Biochemist: The target is a DUF5063 domain-containing protein from Flavobacterium: MEESKKLLSLIDAVAKWGVYTNPTETALEELRRSLAELYAFCVNIHYDFDEEYYPDSPDTDYNAIRQTIAVNFPDFGYYYVLSTFNPNENPELYMGDAIDDLADIISDLLETKWRYEHNGETDALWFLELSFVSHFEQHIIDLLHYIRNT

The starting nanobody, numbered sequentially along its chain, is: EVQLVESGGGLVQPGGSLRLSCAASGFTFGNDQVAWFRQAPGKEREGVSGIILIVDRTYYADSVKGRFTISSDNAKNTVYLQMNSLRPEDTAVYYCARAEDPVVQIMRPEKYDYWGKGTLVTVSS

In silico complex, binder last:
Amino acid sequence: MEESKKLLSLIDAVAKWGVYTNPTETALEELRRSLAELYAFCVNIHYDFDEEYYPDSPDTDYNAIRQTIAVNFPDFGYYYVLSTFNPNENPELYMGDAIDDLADIISDLLETKWRYEHNGETDALWFLELSFVSHFEQHIIDLLHYIRNT
Amino acid sequence: EVQLVESGGGLVQPGGSLRLSCAASGFTFGNDQVAWFRQAPGKEREGVSGIILIVDRTYYADSVKGRFTISSDNAKNTVYLQMNSLRPEDTAVYYCARAEDPVVQIMRPEKYDYWGKGTLVTVSS
């Protein structure tokens, strides 16, 4: 399977939980598997941008995505996060939010898909890799950690 | 108050080298992009190089690849631009800029929300 077709399939498998209401008994296990597959895909990619000017995507409706997630995963909630893993620093506890984690992941995936469809593969893959390392990688890790412990 | 302060500009002969510094105050570099832009007389401001410190990603305009290197020293809250093999065409005022969103291209100067006052680099015999 071509990497672009695999990527679009992975995006759809995760993003559906923020786009369509479908609360099922298997939703959590499906999400867990999809996040693991997405992570494996993203950790193995490296892309640079070219010097083309690409238009910005439309803003996503983050609140609508959050509401759909809440319907699909009614048991998603808050959890504690340490502010640092560095043992030489004074850690603080703050609240993680599983709905926000998934909404942040889905927002970046929907933008990746929009860029693929309108700007082309170069822009989409560059955006995906940079968004992964700078933003949604940590959300995948936090959400998988949350799912494992609840 | 958020400030970016460039230093290290000057007069240099073709083929020479300079190192520019961009020191931040009023904020700490983190999950954002710091970039160098330049503007020659009568030309539009153009992106030169960018860095995202937390993930150590660097970007370069084609015109400077292989000659310029962007880097950081997190302890000093400072970003550097090492410029080697300088040419007369590199003569410009060099600006340091910051974008809060790290997912931004250096071809998009309108995406950068903080700018320094610039430092002049002149490459001339």

Structural biologist: All structures and binding changes here are computed predictions, not laboratory measurements.

Biochemist: Is predicted binding gained or reduced with P102L?

Structural biologist: Greatly reduced. In the binder's CDR3, P102 only grazes the target's helical residues L130 and S134. Leucine packs against L130, but the binder shifts. Its V104 gains contacts, while its N31 loses a hydrogen bond to the S134 backbone and its V103 leaves the target's W126. Proline's rigid ring may set the loop's shape.

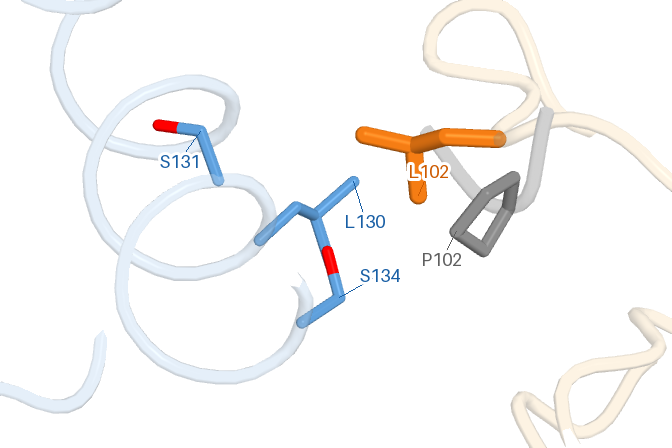
P102L beside target L130, S131 and S134, with the old side chain gray, the new one orange and target residues blue. In every panel, a dashed line is a polar contact in that particular model; the text goes by what most predictions agree on, which may be fewer bonds.

Biochemist: Summarise the expected binding consequence of N31F.

Structural biologist: Much weaker binding. N31, in CDR1, hydrogen-bonds to the backbone of the target's S134, and the mutant has no reliable placement. Phenylalanine's side chain cannot make that bond, and its bulk may also interfere.

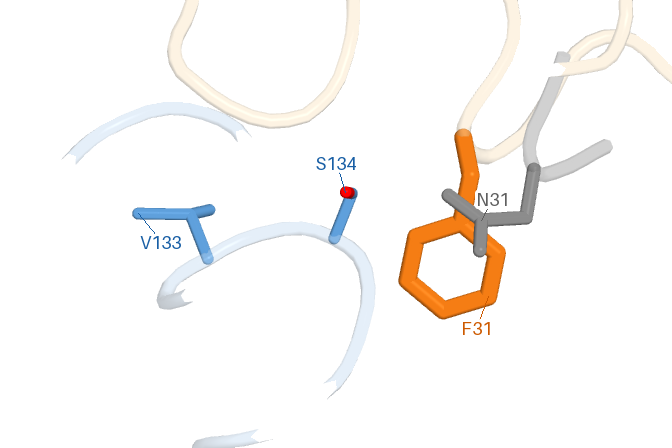
N31F beside target V133 and S134.

Biochemist: Y59A: keep or toss, going by predicted binding?

Structural biologist: Toss; it worsens sharply. Y59, in CDR2, rests against F49 in a target loop. With alanine, no convincing complex forms, probably because a methyl group cannot replace the surface of an aromatic ring.

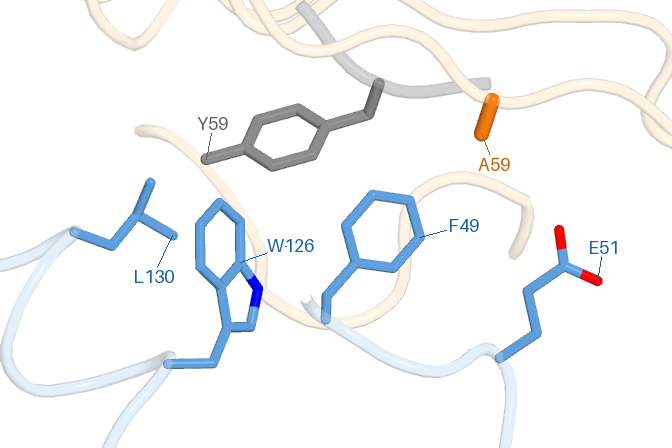
Y59A with target F49, E51, W126 and L130.

Biochemist: Claim: V103I and the best design so far are predicted to bind about equally. True or false?

Structural biologist: False; the mutant fares far worse. V103, in CDR3, nestles against the target's W126, F127 and L130. Isoleucine is also hydrophobic and only one carbon larger, yet the binder's position becomes uncertain. That suggests a snug site with little spare room.

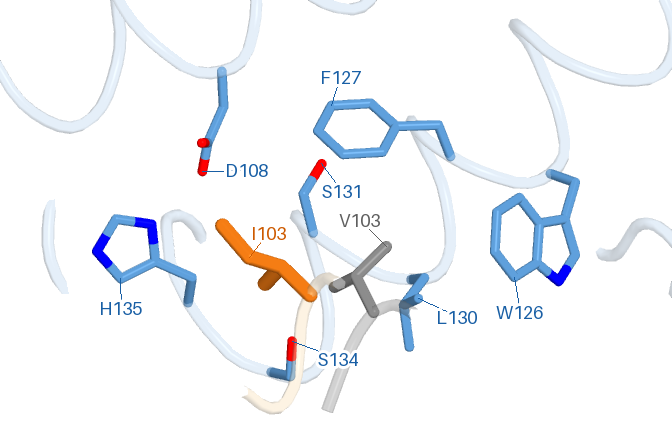
V103I among target residues including W126, F127, L130 and S131.

Biochemist: Does P102S gain or lose binding in the model?

Structural biologist: It loses heavily. Serine replaces the proline that brushes the target's L130 and S134, and no dependable binding arrangement emerges. Since a small residue also does badly, leucine's bulk seems an incomplete explanation. Losing proline's backbone constraint would fit both mutants.

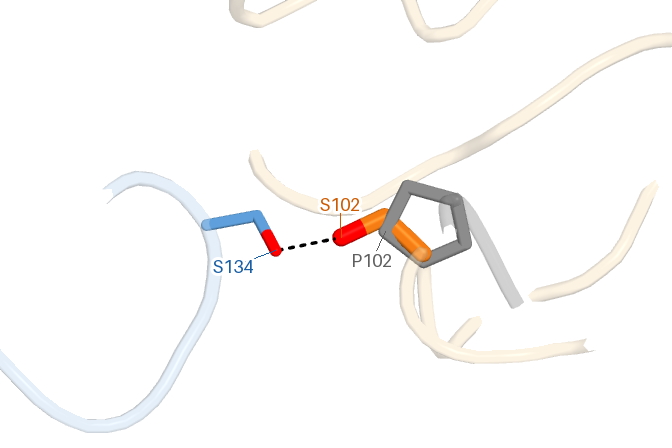
P102S beside target S134.

Biochemist: What is the predicted consequence of Q105G?

Structural biologist: Greatly reduced binding. Q105, in CDR3, lies against both F49 and W126, linking the target's loop and helix. Glycine leaves the complex poorly defined, plausibly because it removes that packing and loosens the backbone.

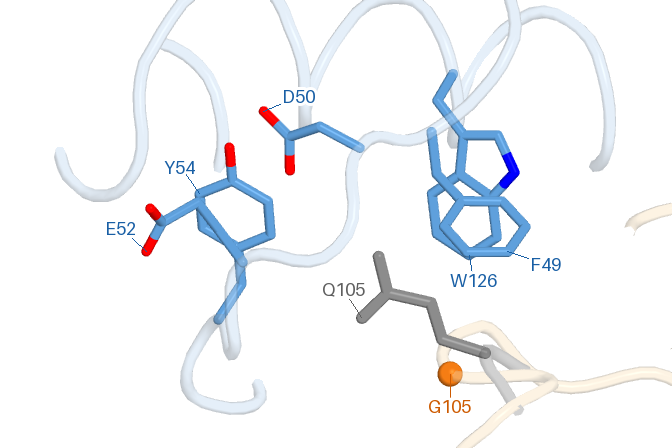
Q105G laid onto the earlier design's pose, with target residues including F49, Y54 and W126.

Biochemist: Keep or toss P102I?

Structural biologist: Toss; modelled binding falls steeply. Like leucine, isoleucine turns proline's light touch into packing against the target's L130, and the binder shifts. Its V104 and Q105 find new contacts, but its N31 loses the bond to S134, and its V103 leaves W126 and F127. The added contacts apparently cannot repay the disruption.

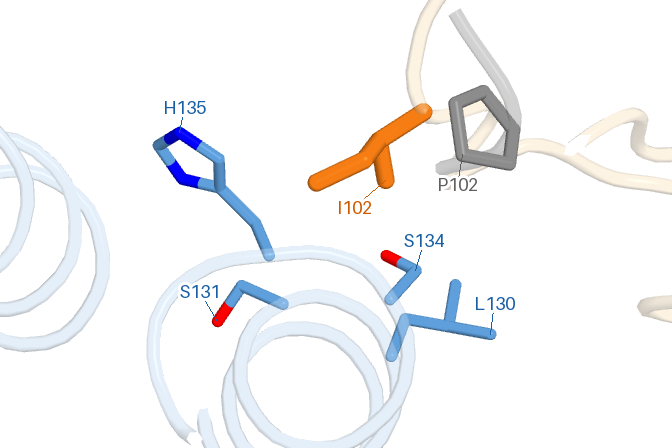
P102I with target L130, S131, S134 and H135.

Biochemist: M107F should bind about as well as the best design so far. True or false?

Structural biologist: False; it is predicted to bind far worse. M107, in CDR3, lies along the target's F49 and E51, and the mutant has no trustworthy docking position. Flexible methionine may follow this surface in a way a rigid ring cannot.

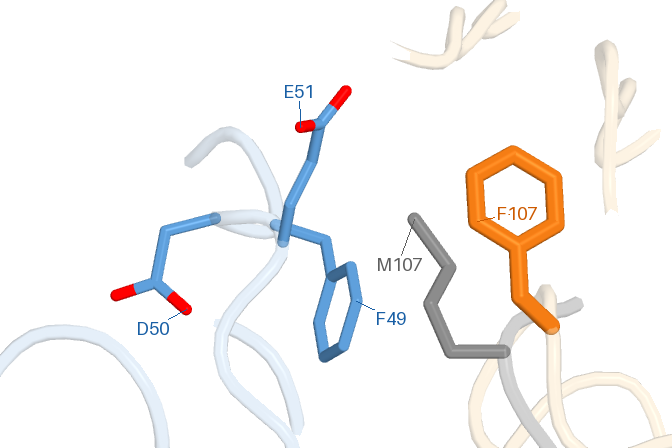
M107F beside target F49, D50 and E51.

Biochemist: Is expected binding gained or reduced with Y59L?

Structural biologist: Reduced, by a lot. Leucine retains hydrophobic character where the binder's tyrosine meets the target's F49, but its complex is also uncertain. Together with the alanine result, this suggests the site needs tyrosine's broad, flat shape or possibly its hydroxyl.

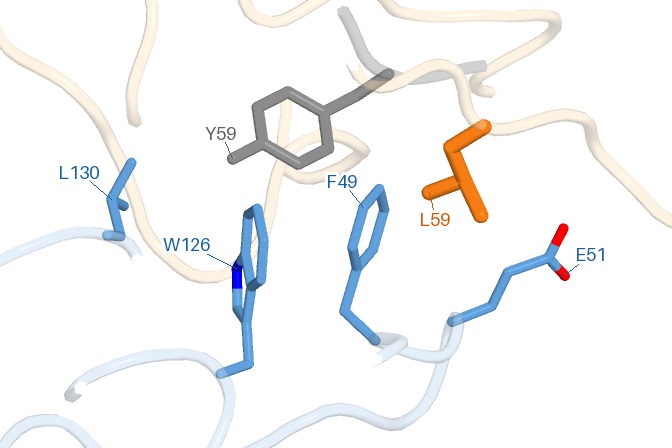
Y59L with target F49, E51, W126 and L130.

Biochemist: Summarise what Q105N does to predicted binding.

Structural biologist: It enhances it, making this the best design so far. Asparagine keeps the amide, one carbon shorter, and still contacts the target's F49 and W126. Elsewhere, the binder's R57 reaches Y47, its Y59 reaches W126, and its V103 trades packing against W126 for a backbone hydrogen bond to it. The shorter side chain may let the surfaces settle together while preserving the packing that glycine removes.

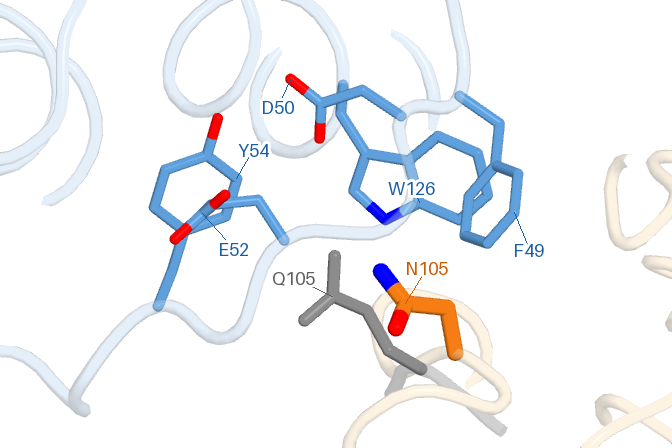
Q105N with target residues including F49, Y54 and W126.

Biochemist: With Q105N carried forward, do we keep or toss D101T?

Structural biologist: Toss; predicted binding drops sharply, and the binder has no clear placement. D101, in CDR3, makes no persistent contact with the target, so the contacts do not explain this. It may support the loop's own shape.

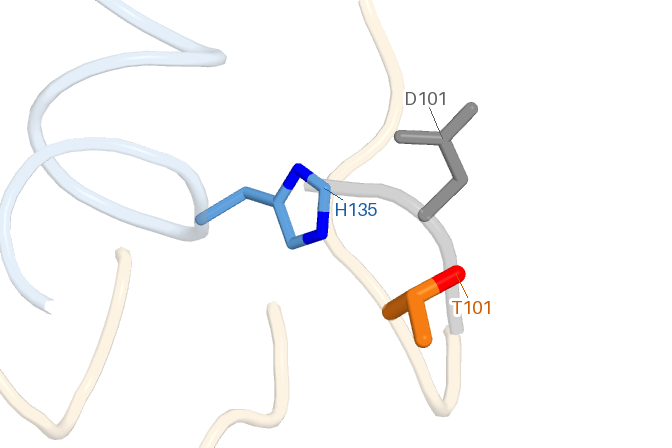
D101T near target H135.

Biochemist: Claim: adding M107F to the Q105N design leaves predicted binding about equal. True or false?

Structural biologist: False; it binds worse. Methionine now touches the target's F49, E51 and E52, whereas phenylalanine keeps only F49 and E51. The binder's Y59 and V103 also lose their new contacts with W126. The ring does poorly in both backgrounds, again suggesting that methionine's flexibility suits this surface.

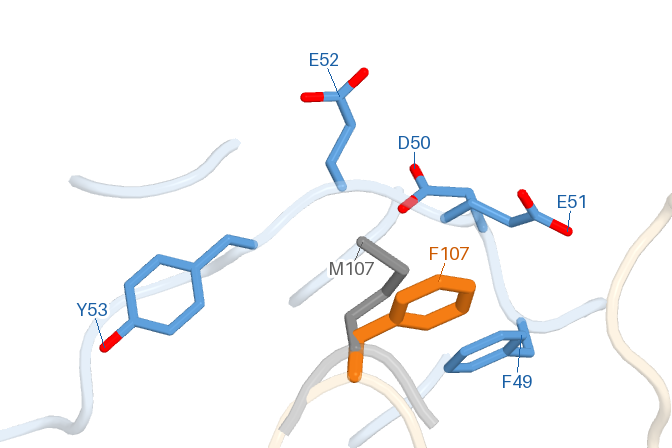
M107F with target residues including F49, E51 and E52.

Biochemist: Does D101L raise or lower modelled binding?

Structural biologist: It lowers it greatly, leaving no reliable complex. Again, the binder's aspartate has no steady target contact to lose. Neither polar threonine nor hydrophobic leucine replaces it, so its carboxylate may help organise CDR3.

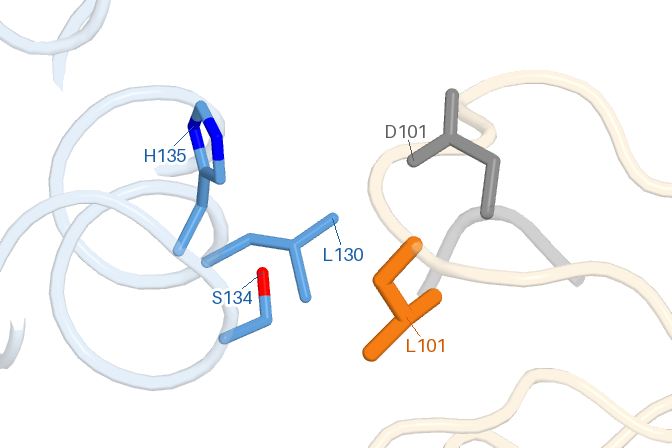
D101L near target L130, S134 and H135.

Biochemist: What is the expected consequence of T58F?

Structural biologist: Much weaker binding, with the binder's position unresolved. T58, in CDR2, only skims the target's Y47, too little to explain the loss. A large ring might disturb the segment carrying the binder's R57 and Y59.

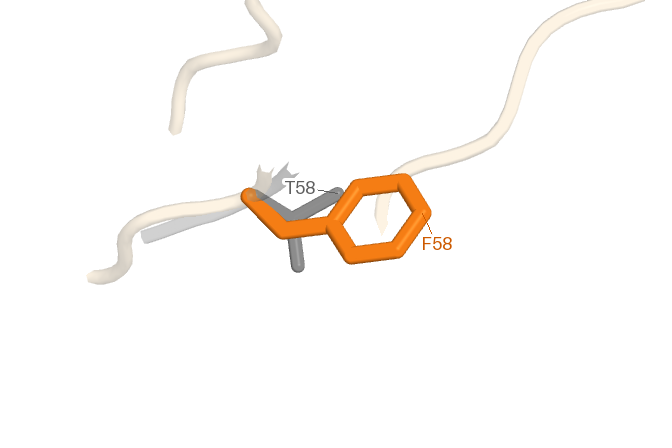
T58F laid onto the earlier design's pose, with no target residue close enough to draw.

Biochemist: K111H: keep or toss?

Structural biologist: Toss; computed binding is far worse. K111, in CDR3, forms a salt bridge with D56 in the target's acidic loop, and the mutant has no convincing fit. Histidine is shorter and mostly uncharged at neutral pH, so it probably cannot sustain that pairing.

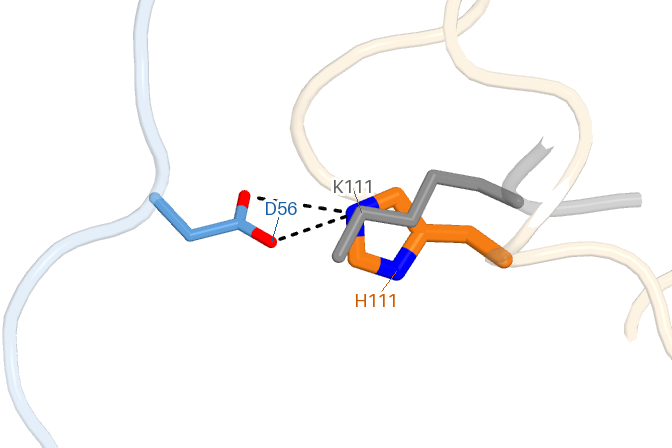
K111H beside target D56.

Biochemist: Claim: I54T and the best design so far bind about equally in the predictions. True or false?

Structural biologist: False; the mutant binds better, so I54T is carried forward with Q105N. I54, in CDR2, just brushes the target's V133 and S134, and threonine makes no lasting contact. However, the binder's R57 gains packing against L130, and its T58 gains a backbone hydrogen bond to Y47. A smaller, polar residue at this edge may let CDR2 seat better.

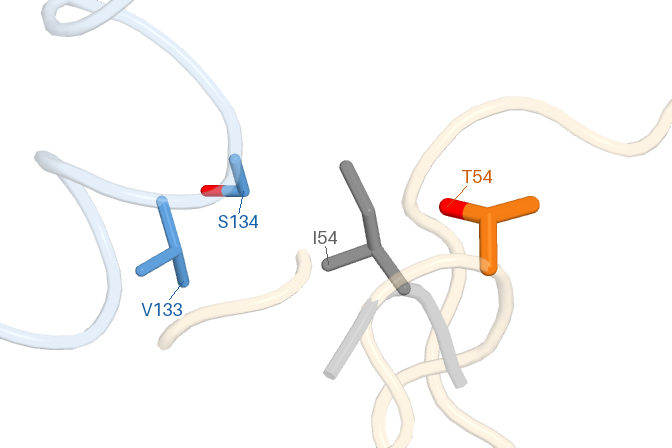
I54T near target V133 and S134.

Biochemist: Is predicted binding gained or reduced with P102K?

Structural biologist: Greatly reduced. Proline now packs against the target's S134, while lysine makes no steady contact. The binder's I52 picks up S134, but its R57 loses Y47 and L130, and its T58 loses the bond to Y47. Hydrophobic, small and charged replacements all do badly, which points to proline's backbone geometry.

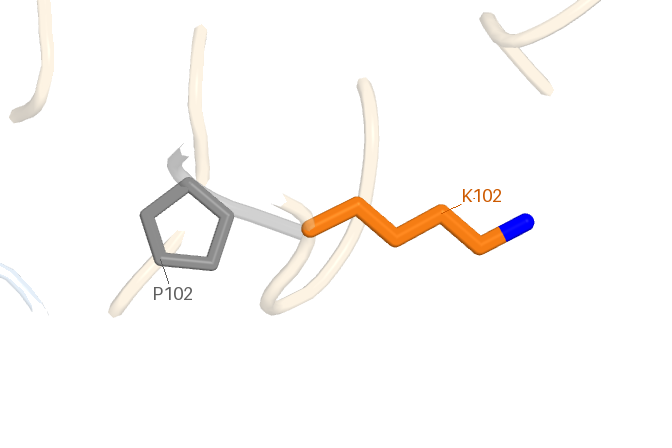
P102K with the old binder laid onto the new pose and no target residue close enough to draw.

Biochemist: Which design is best overall?

Structural biologist: I54T+Q105N, which has a confidently modelled interface and is predicted to bind far better than the start: EVQLVESGGGLVQPGGSLRLSCAASGFTFGNDQVAWFRQAPGKEREGVSGIILTVDRTYYADSVKGRFTISSDNAKNTVYLQMNSLRPEDTAVYYCARAEDPVVNIMRPEKYDYWGKGTLVTVSS

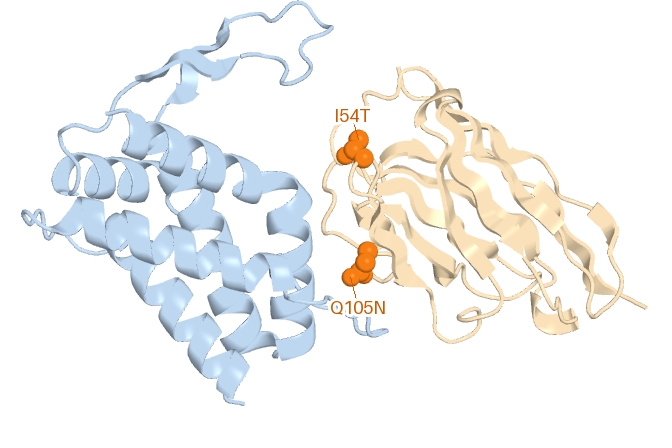
The final complex, target pale blue and binder pale orange, with the side chains of T54 and N105 as orange spheres.

Biochemist: What does this target want from a binder?

Structural biologist: The predictions favor close packing against its F49 and the helix face bearing W126, F127 and L130. On the binder, that means aromatic Y59, compact V103, a short amide at 105 and flexible M107, with I106 also touching F49.

Around that core, they favor N31 for its hydrogen bond to the target's S134, and positive K111 opposite D56. The binder's R57 forms a salt bridge with E129, its R108 forms one with D56, and its R108 and E110 hydrogen-bond to Y53, though none of the three is tested by substitution.

They also favor keeping the binder's D101, P102 and T58, probably for loop shape, and using a small, polar threonine at 54. They disfavor extra bulk at 31, 58, 103 or 107, stripping away the side chain at 59 or 105, and trading the proline for more hydrophobic contact.